# A minibinder along a strand of the neck protein

At the centre of this site on the neck protein is an isoleucine that offers a partner both backbone hydrogen bonds and a nonpolar side chain. A 67-residue minibinder pairs its first strand with the strand bearing this residue and rests against the neighbouring helices. Every structure and binding outcome here comes from prediction, and none from measurement.

Target sequence: MNKEVTQLVRQIRDEIVANYYRMRLNASGRFDRETEVVEYAGGVKIESPAYIYQMEDGRAAGSFPPVSAIKQWIKDKNANAGTDIPEEAAYAIAYVIKRDGIKVPNEHNEGGVASKILTPEMVQRITVEVSRIVRAEILTILTKKQ

Starting binder sequence: GISLEIRPVYDPNVKKWFLIFTVGGKVYVVMDENNKYYYLFNSAKELDEYRRKHGRYPNEKDMRRLQ

A model of the two together, with the target as the first chain:
């Protein structure tokens, strides 16, 4: 993959991580460490933990979340916001999530961790910049699909 | 999960290359060069089904203009 394309993707990854910190969603730095720019034969991607989908879109009602994930969220919230939510609240929170799901935005998550960075305007900018780069290096970009 | 994926692909049947962006599970197929158009699929499965049925990526009539 062209180094300029990878650098653009890294800049976008860094903007998403910076937005994540601005939103005070995690004090531990785990999202930062686990959100990687990965090059492969057919492209380049930002790979992140699966919970990014829930941070962006919430989740439907109907199933219990893992209590361990709720306990981790409590630790992060307490560290980020200076709150003192007791660990045993994880069970009540899990029940509410099963009953109601999670809607985004909510009082703990203003929404837009990725979508405030990956706007239609940013998609257009990526399109223009990557197209310029790819036209210059067309033979090196014709790769297998992944 | 994947927050952003960029895949340049060439379609020899129409002699064009495309950029495929995957953003939050949704898939944009973007025509290259000076075209500011895209087609949105709600999943990679939808894109695969489209290509199976039509034998190509979306054409210019199917696409929307980027703002």
């Amino acid at each position: 993959m062209n180094k300029e394309v990878t650098q653009l993707v890294r800049q976008i990854r860094d903007e998403i991580v910076a937005n994540y910190y601005r939103m005070r969603l995690n004090a531990s730095g785990r999202f930062d460490r686990e959100t990687e720019v990965v090059e492969y034969a057919g492209g380049v991607k930002i790979e992140s933990p699966a919970y990014i989908y829930q941070m962006e879109d919430g989740r439907a009602a109907g199933s219990f979340p893992p209590v361990s994930a709720i306990k981790q969220w409590i630790k992060d919230k307490n560290a980020n916001a200076g709150t003192d939510i007791p660990e045993e609240a994880a069970y009540a929170i899990a029940y509410v999530i099963k009953r109601d799901g999670i809607k985004v935005p909510n009082e703990h998550n203003e929404g837009g961790v990725a979508s405030k960075i990956l706007t239609p305007e940013m998609v257009q900018r990526i399109t223009v910049e990557v197209s310029r780069i790819v036209r210059a290096e067309i033979l090196t970009i014709l790769t297998k699909k992944q | 999960g994947i927050s952003l994926e960029i895949r340049p692909v060439y379609d020899p049947n129409v002699k064009k290359w495309f950029l495929i962006f995957t953003v939050g599970g949704k898939v944009y197929v973007v025509m290259d060069e000076n075209n500011k158009y895209y087609y949105l699929f709600n999943s990679a499965k939808e894109l695969d089904e489209y290509r199976r049925k039509h034998g190509r990526y979306p054409n210019e009539k199917d696409m929307r203009r980027l703002q």

## The paired strand and the loop near E56

The L4->I variant's predicted affinity is lower than that of the starting design. The binder's L4 shares a backbone hydrogen bond with target I46 and nestles among I12, I46 and L118. Isoleucine is just as nonpolar, so its branch near the backbone may fit poorly, though the variant cannot be placed reliably enough to tell.

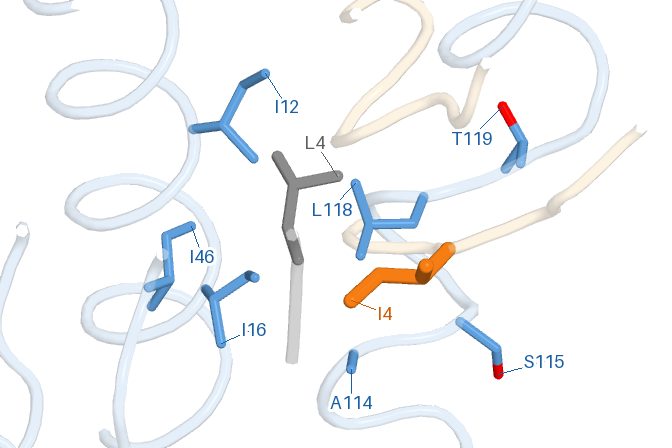
L4->I overlaid on the earlier pose near I12, I46 and L118, with the old side chain gray, the new one orange and target residues blue. In every panel, a dashed line is a polar contact in that particular model; only those that persist from model to model count as bonds in the text.

For L4->S/D32->E, modelled binding is far lower, again without a dependable pose. Serine removes most of the leucine's nonpolar surface, whereas binder D32 only grazes target S131. Position 4 is the likelier cause, although the mutations are not separated. The starting design stays.

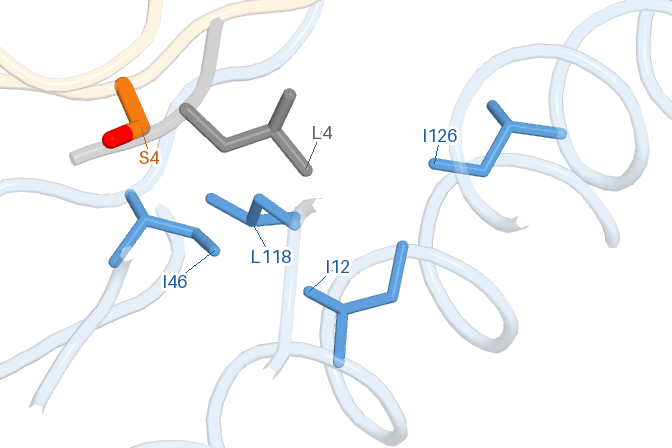
L4->S beside target I12, I46, L118 and I126.

G24->R leaves the binder's predicted hold tighter. The loop glycine hardly reaches target Y53, but arginine lies against target E56, A114 and S115 and forms salt bridges with E56 and D57. Its length and positive charge appear to suit this acidic patch, and the variant becomes the best design so far.

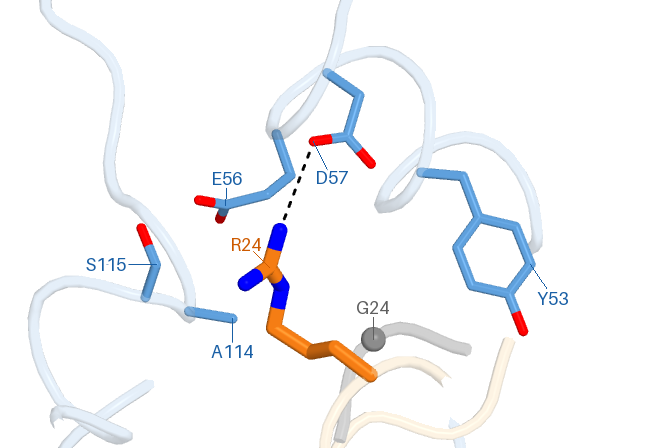
G24->R with target Y53, E56, D57, A114 and S115.

The computed result for S3->L/F21->L is a further gain, and both mutations are carried forward. Binder position 3 keeps its backbone bond and packing with target I46, and now also meets I16, S48 and I52. On the binder's second strand, L21 retains target I126 but gives up T127. Extra nonpolar burial at position 3 is a plausible explanation, but neither mutation is tested alone.

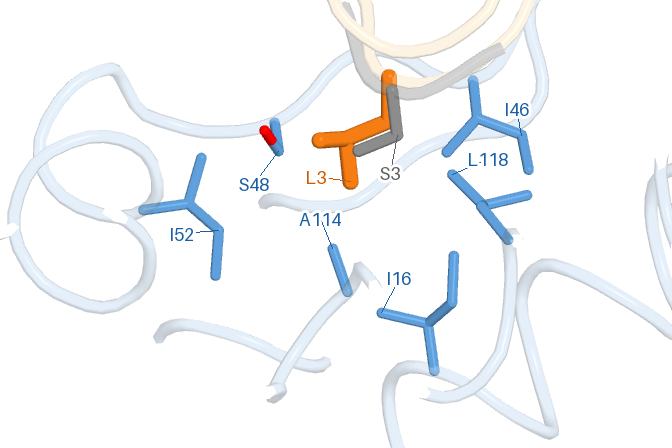
S3->L among target I16, I46, S48 and I52.

## Both faces of the first strand

With R7->T, predicted binding comes out about equal to that of the best design so far. The arginine skims target Y40, G42 and G43, while threonine makes a hydrogen bond to Y40. That bond may merely replace one to water, and R7 is kept.

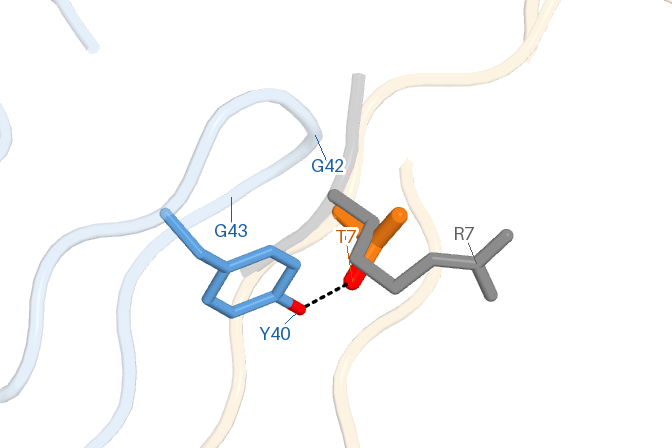
R7->T near target Y40, G42 and G43.

In the I2->M/R7->M variant, modelled recognition is essentially intact. Like isoleucine, binder M2 rests on target K45 and bonds to Y53 through its backbone, and M7 stays as peripheral as the arginine. Binder L66 loses touch with target T127 at no evident cost. Neither mutation is adopted.

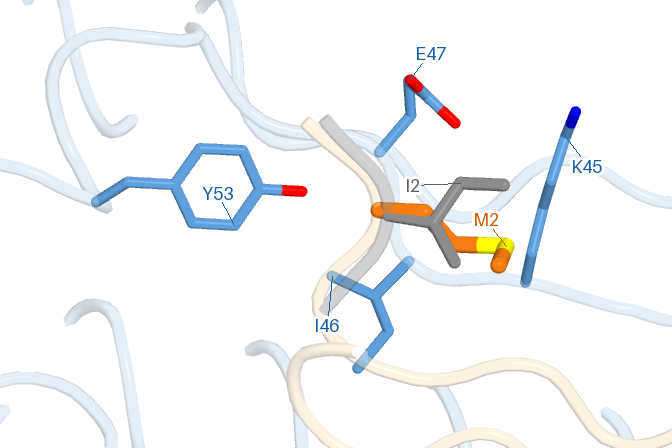
I2->M beside target K45, I46, E47 and Y53.

The L4->Q/R24->S variant's expected affinity is lower, and it is set aside. Binder Q4 keeps the backbone pairing and still touches target I12 and I46, but loses I126 and brings an amide into nonpolar surroundings. S24 forfeits the salt bridges to target E56 and D57 and only brushes L118. Either change could account for the loss.

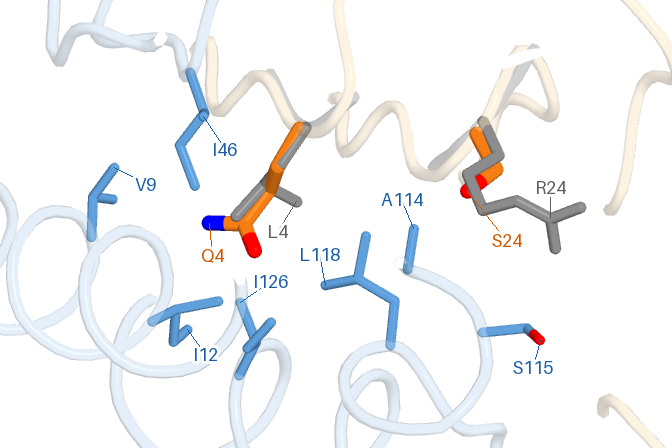
L4->Q/R24->S with target I12, I46, A114, S115, L118 and I126.

For E5->Q, computed binding is about steady. Both side chains hydrogen-bond to target Y40 and lie against K45, and glutamine adds some packing on Y40. The negative charge seems dispensable despite the nearby lysine, but E5 stays.

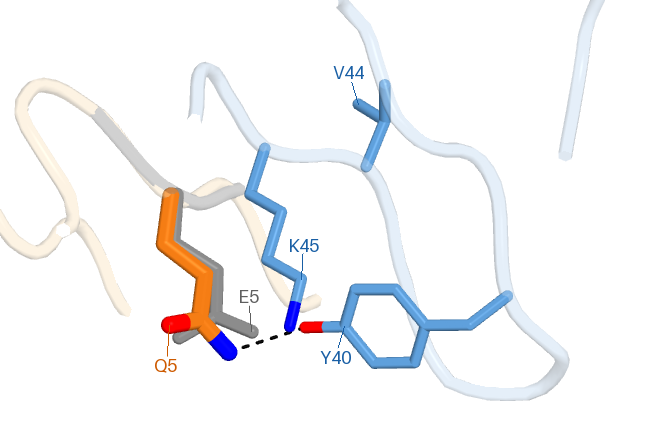
E5->Q beside target Y40, V44 and K45.

## The C-terminal helix and the loop before it

W17->Y/E33->D leaves the predicted hold much as it was and is not retained. The smaller ring at binder position 17 scarcely reaches target I138, on which tryptophan rests, and position 33 remains at the fringe of target R135. Elsewhere, binder L19 gains target T127 and binder D32 forms a salt bridge with R135, so small effects may cancel.

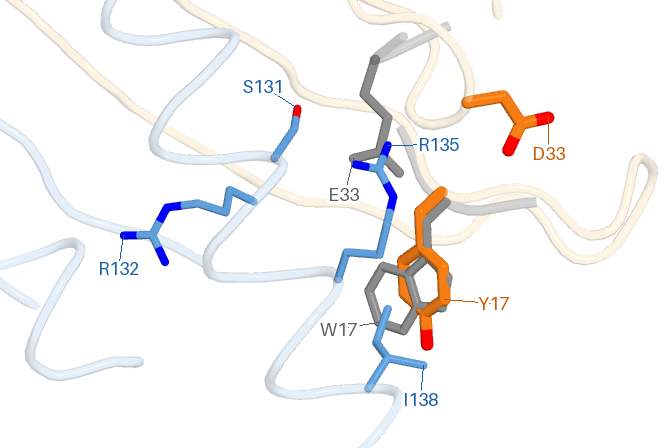
W17->Y/E33->D near target S131, R135 and I138.

The prediction for D32->V is a large gain, making this the best design so far. The aspartate has no consistent partner, whereas valine sits against target V134 and R135 and bonds to R135 through its backbone. Binder N35 and Q67 also come to touch target S131 and Q124, respectively. A compact nonpolar residue probably lets the loop settle onto the helix without the cost of stripping water from a charge.

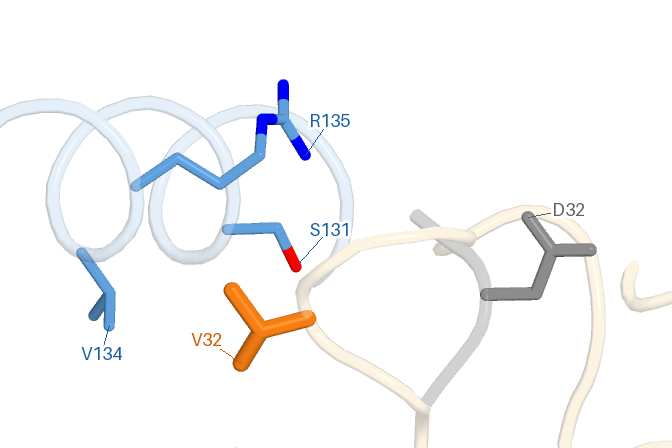
D32->V beside target S131, V134 and R135, with the old binder overlaid on the new pose.

With V23->R, modelled binding comes out weaker, so valine stays. Arginine still contacts target L118 and V123, but places a long, charged side chain on a nonpolar patch. The surrounding packing shifts: binder L4 trades target I12 and I126 for L118, and binder I6 loses target V5. New contacts from binder L19 and L21 apparently fail to compensate.

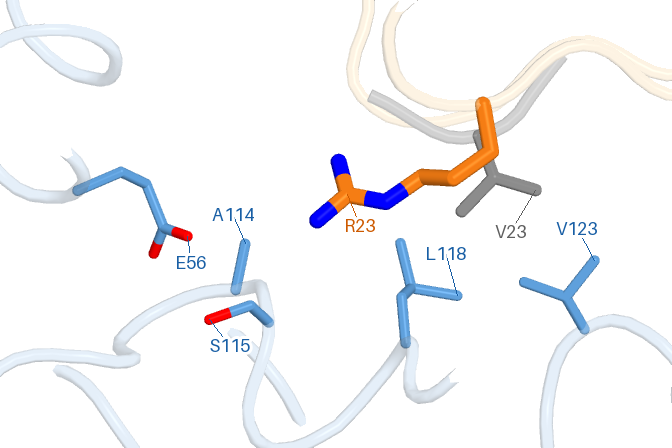
V23->R near target E56, L118 and V123.

In the W17->M variant, predicted recognition is about the same. Methionine only grazes target V134 and I138, and binder Q67 slips off target Q124. As with tyrosine, this suggests that the tryptophan's contact with I138 contributes little. W17 remains.

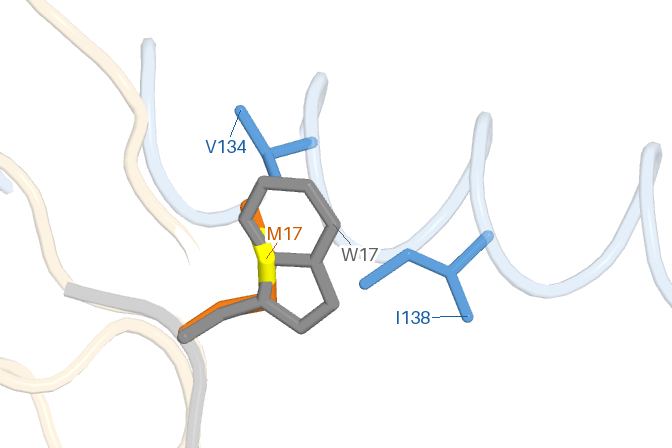
W17->M beside target V134 and I138.

The N35->P/E60->D variant's computed affinity is roughly unchanged. Proline meets target S131 as asparagine does, and neither acid at binder position 60 engages the target consistently. Binder L66 and Q67 both release target Q124, hinting that this contact is minor. The pair is not kept.

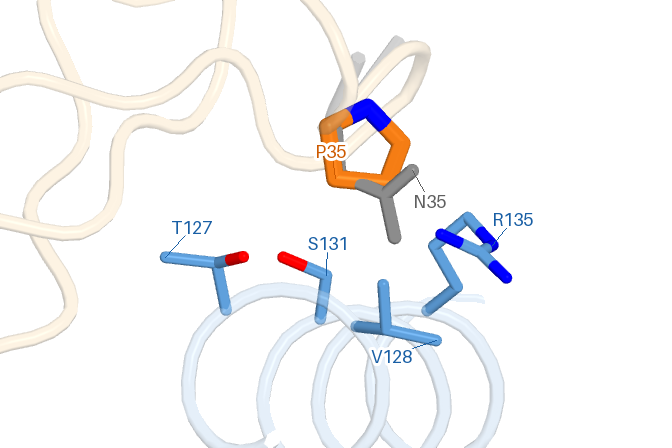
N35->P near target T127, V128, S131 and R135.

For V32->P, expected binding holds about level. Proline preserves the contact with target V134 and the backbone bond to R135, while exchanging packing on R135 for S131. Since proline has no amide hydrogen, the bond presumably uses its carbonyl. Either compact nonpolar residue seems to serve, and valine is retained.

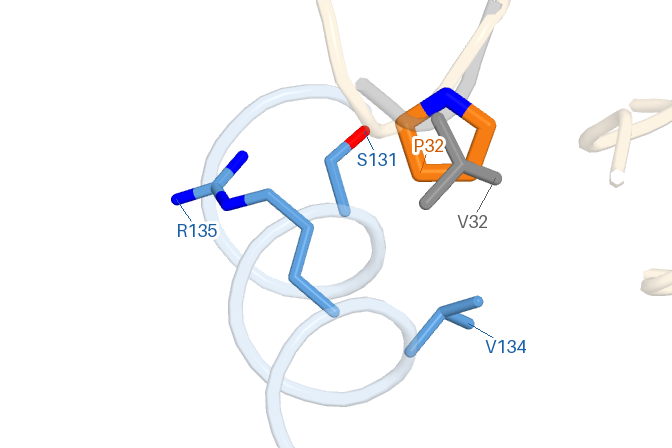
V32->P against target S131, V134 and R135.

N35->D leaves the modelled hold about where it was, so N35 stays. Aspartate keeps the contact with target S131 and adds a salt bridge to R135. Competition from water may leave this ion pair with little net value.

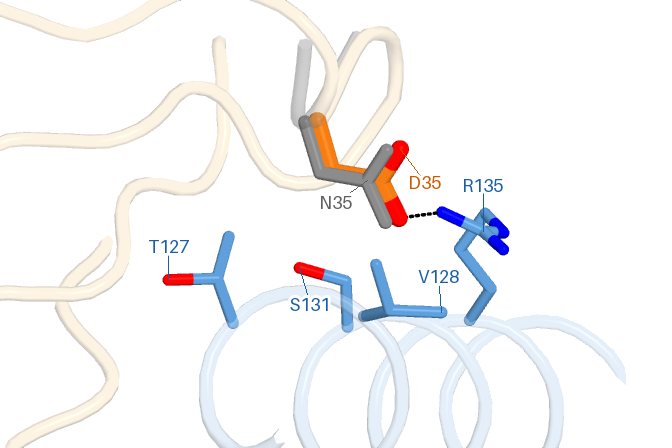
N35->D with target T127, V128, S131 and R135.

## The nonpolar face of the binder's sheet

The computed result for L3->H/I6->W is a large loss. Binder H3 gains a hydrogen bond to target S48 but abandons the leucine's packing on I16, I46, S48 and I52. Binder W6 keeps target V5 and V130 and reaches V134, but loses V9 and I126, while binder R7 and P8 lose their own contacts. Both mutated positions keep their backbone pairing, which points to side-chain fit without showing which mutation matters more. Neither is kept.

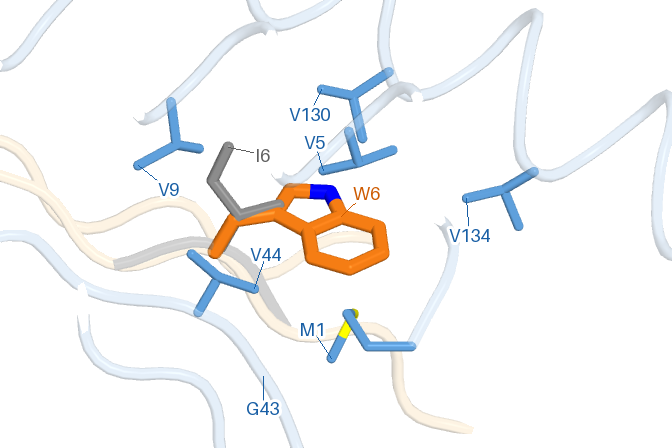
I6->W among target M1, V5, V9, V44, V130 and V134.

With I6->E/L21->D, predicted binding comes out far weaker, and the variant is dropped. Binder I6 normally fits among target V5, V9, I126 and V130, and binder L21 also leans on I126. Burying carboxylates there is probably costly, although no trustworthy pose emerges to show it.

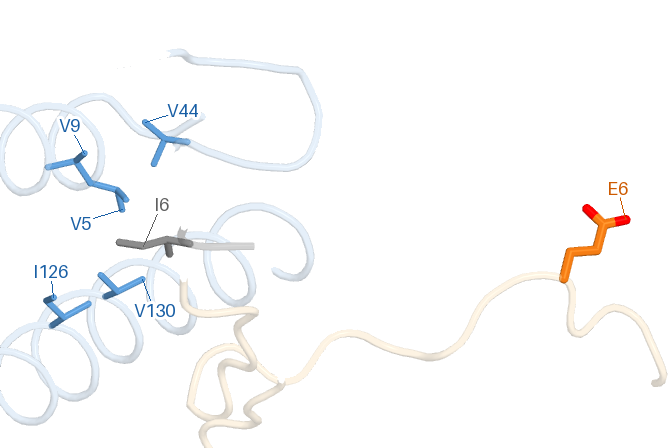
I6->E overlaid on the earlier pose near target V5, V9, V44, I126 and V130.

In the Y28->F variant, modelled recognition is essentially unaltered. Either ring on the binder's third strand rests against target V123, so the hydroxyl appears unimportant. Y28 is left in place.

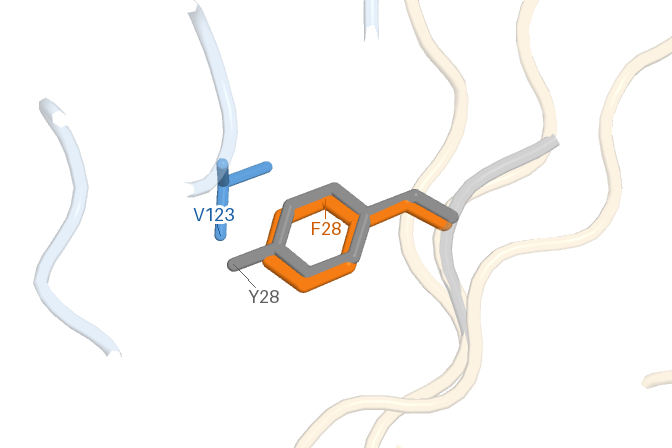
Y28->F beside target V123.

## The interface as a whole

The best design overall carries S3->L/F21->L/G24->R/D32->V. It is predicted to bind far better than the start, and its interface is modelled with confidence.

Final binder sequence: GILLEIRPVYDPNVKKWFLILTVRGKVYVVMVENNKYYYLFNSAKELDEYRRKHGRYPNEKDMRRLQ

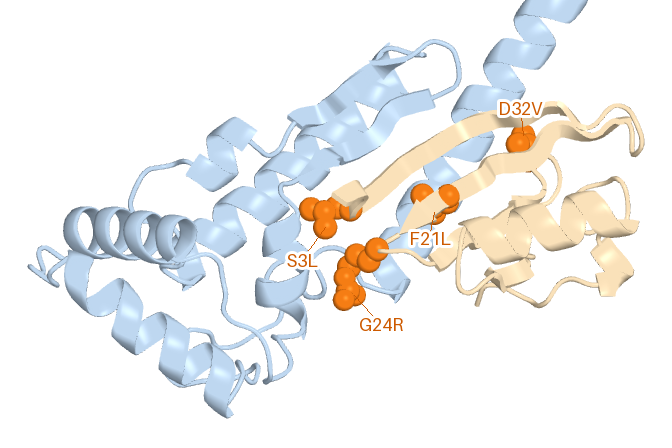
The final complex, with the target pale blue, the binder pale orange and the side chains of S3->L/F21->L/G24->R/D32->V as orange spheres.

The predictions favor a first strand whose backbone pairs with target V44, I46 and S48, supported by aliphatic side chains: leucine at binder positions 3 and 4, isoleucine at 6, and L21 and V23 on the next strand. In the binder's loops, they favor arginine at 24, facing target E56 and D57, and valine or proline at 32, beside target V134 and R135.

Binder positions 2, 5, 7, 17, 28, 33, 35 and 60 tolerate the substitutions tried, and extra polar bonds from 7 or 35 bring no predicted benefit. The predictions argue against isoleucine at 4 and arginine at 23. On the evidence of paired mutations, they also discourage polar or charged residues at 3, 4, 6 and 21, and a bulky ring at 6.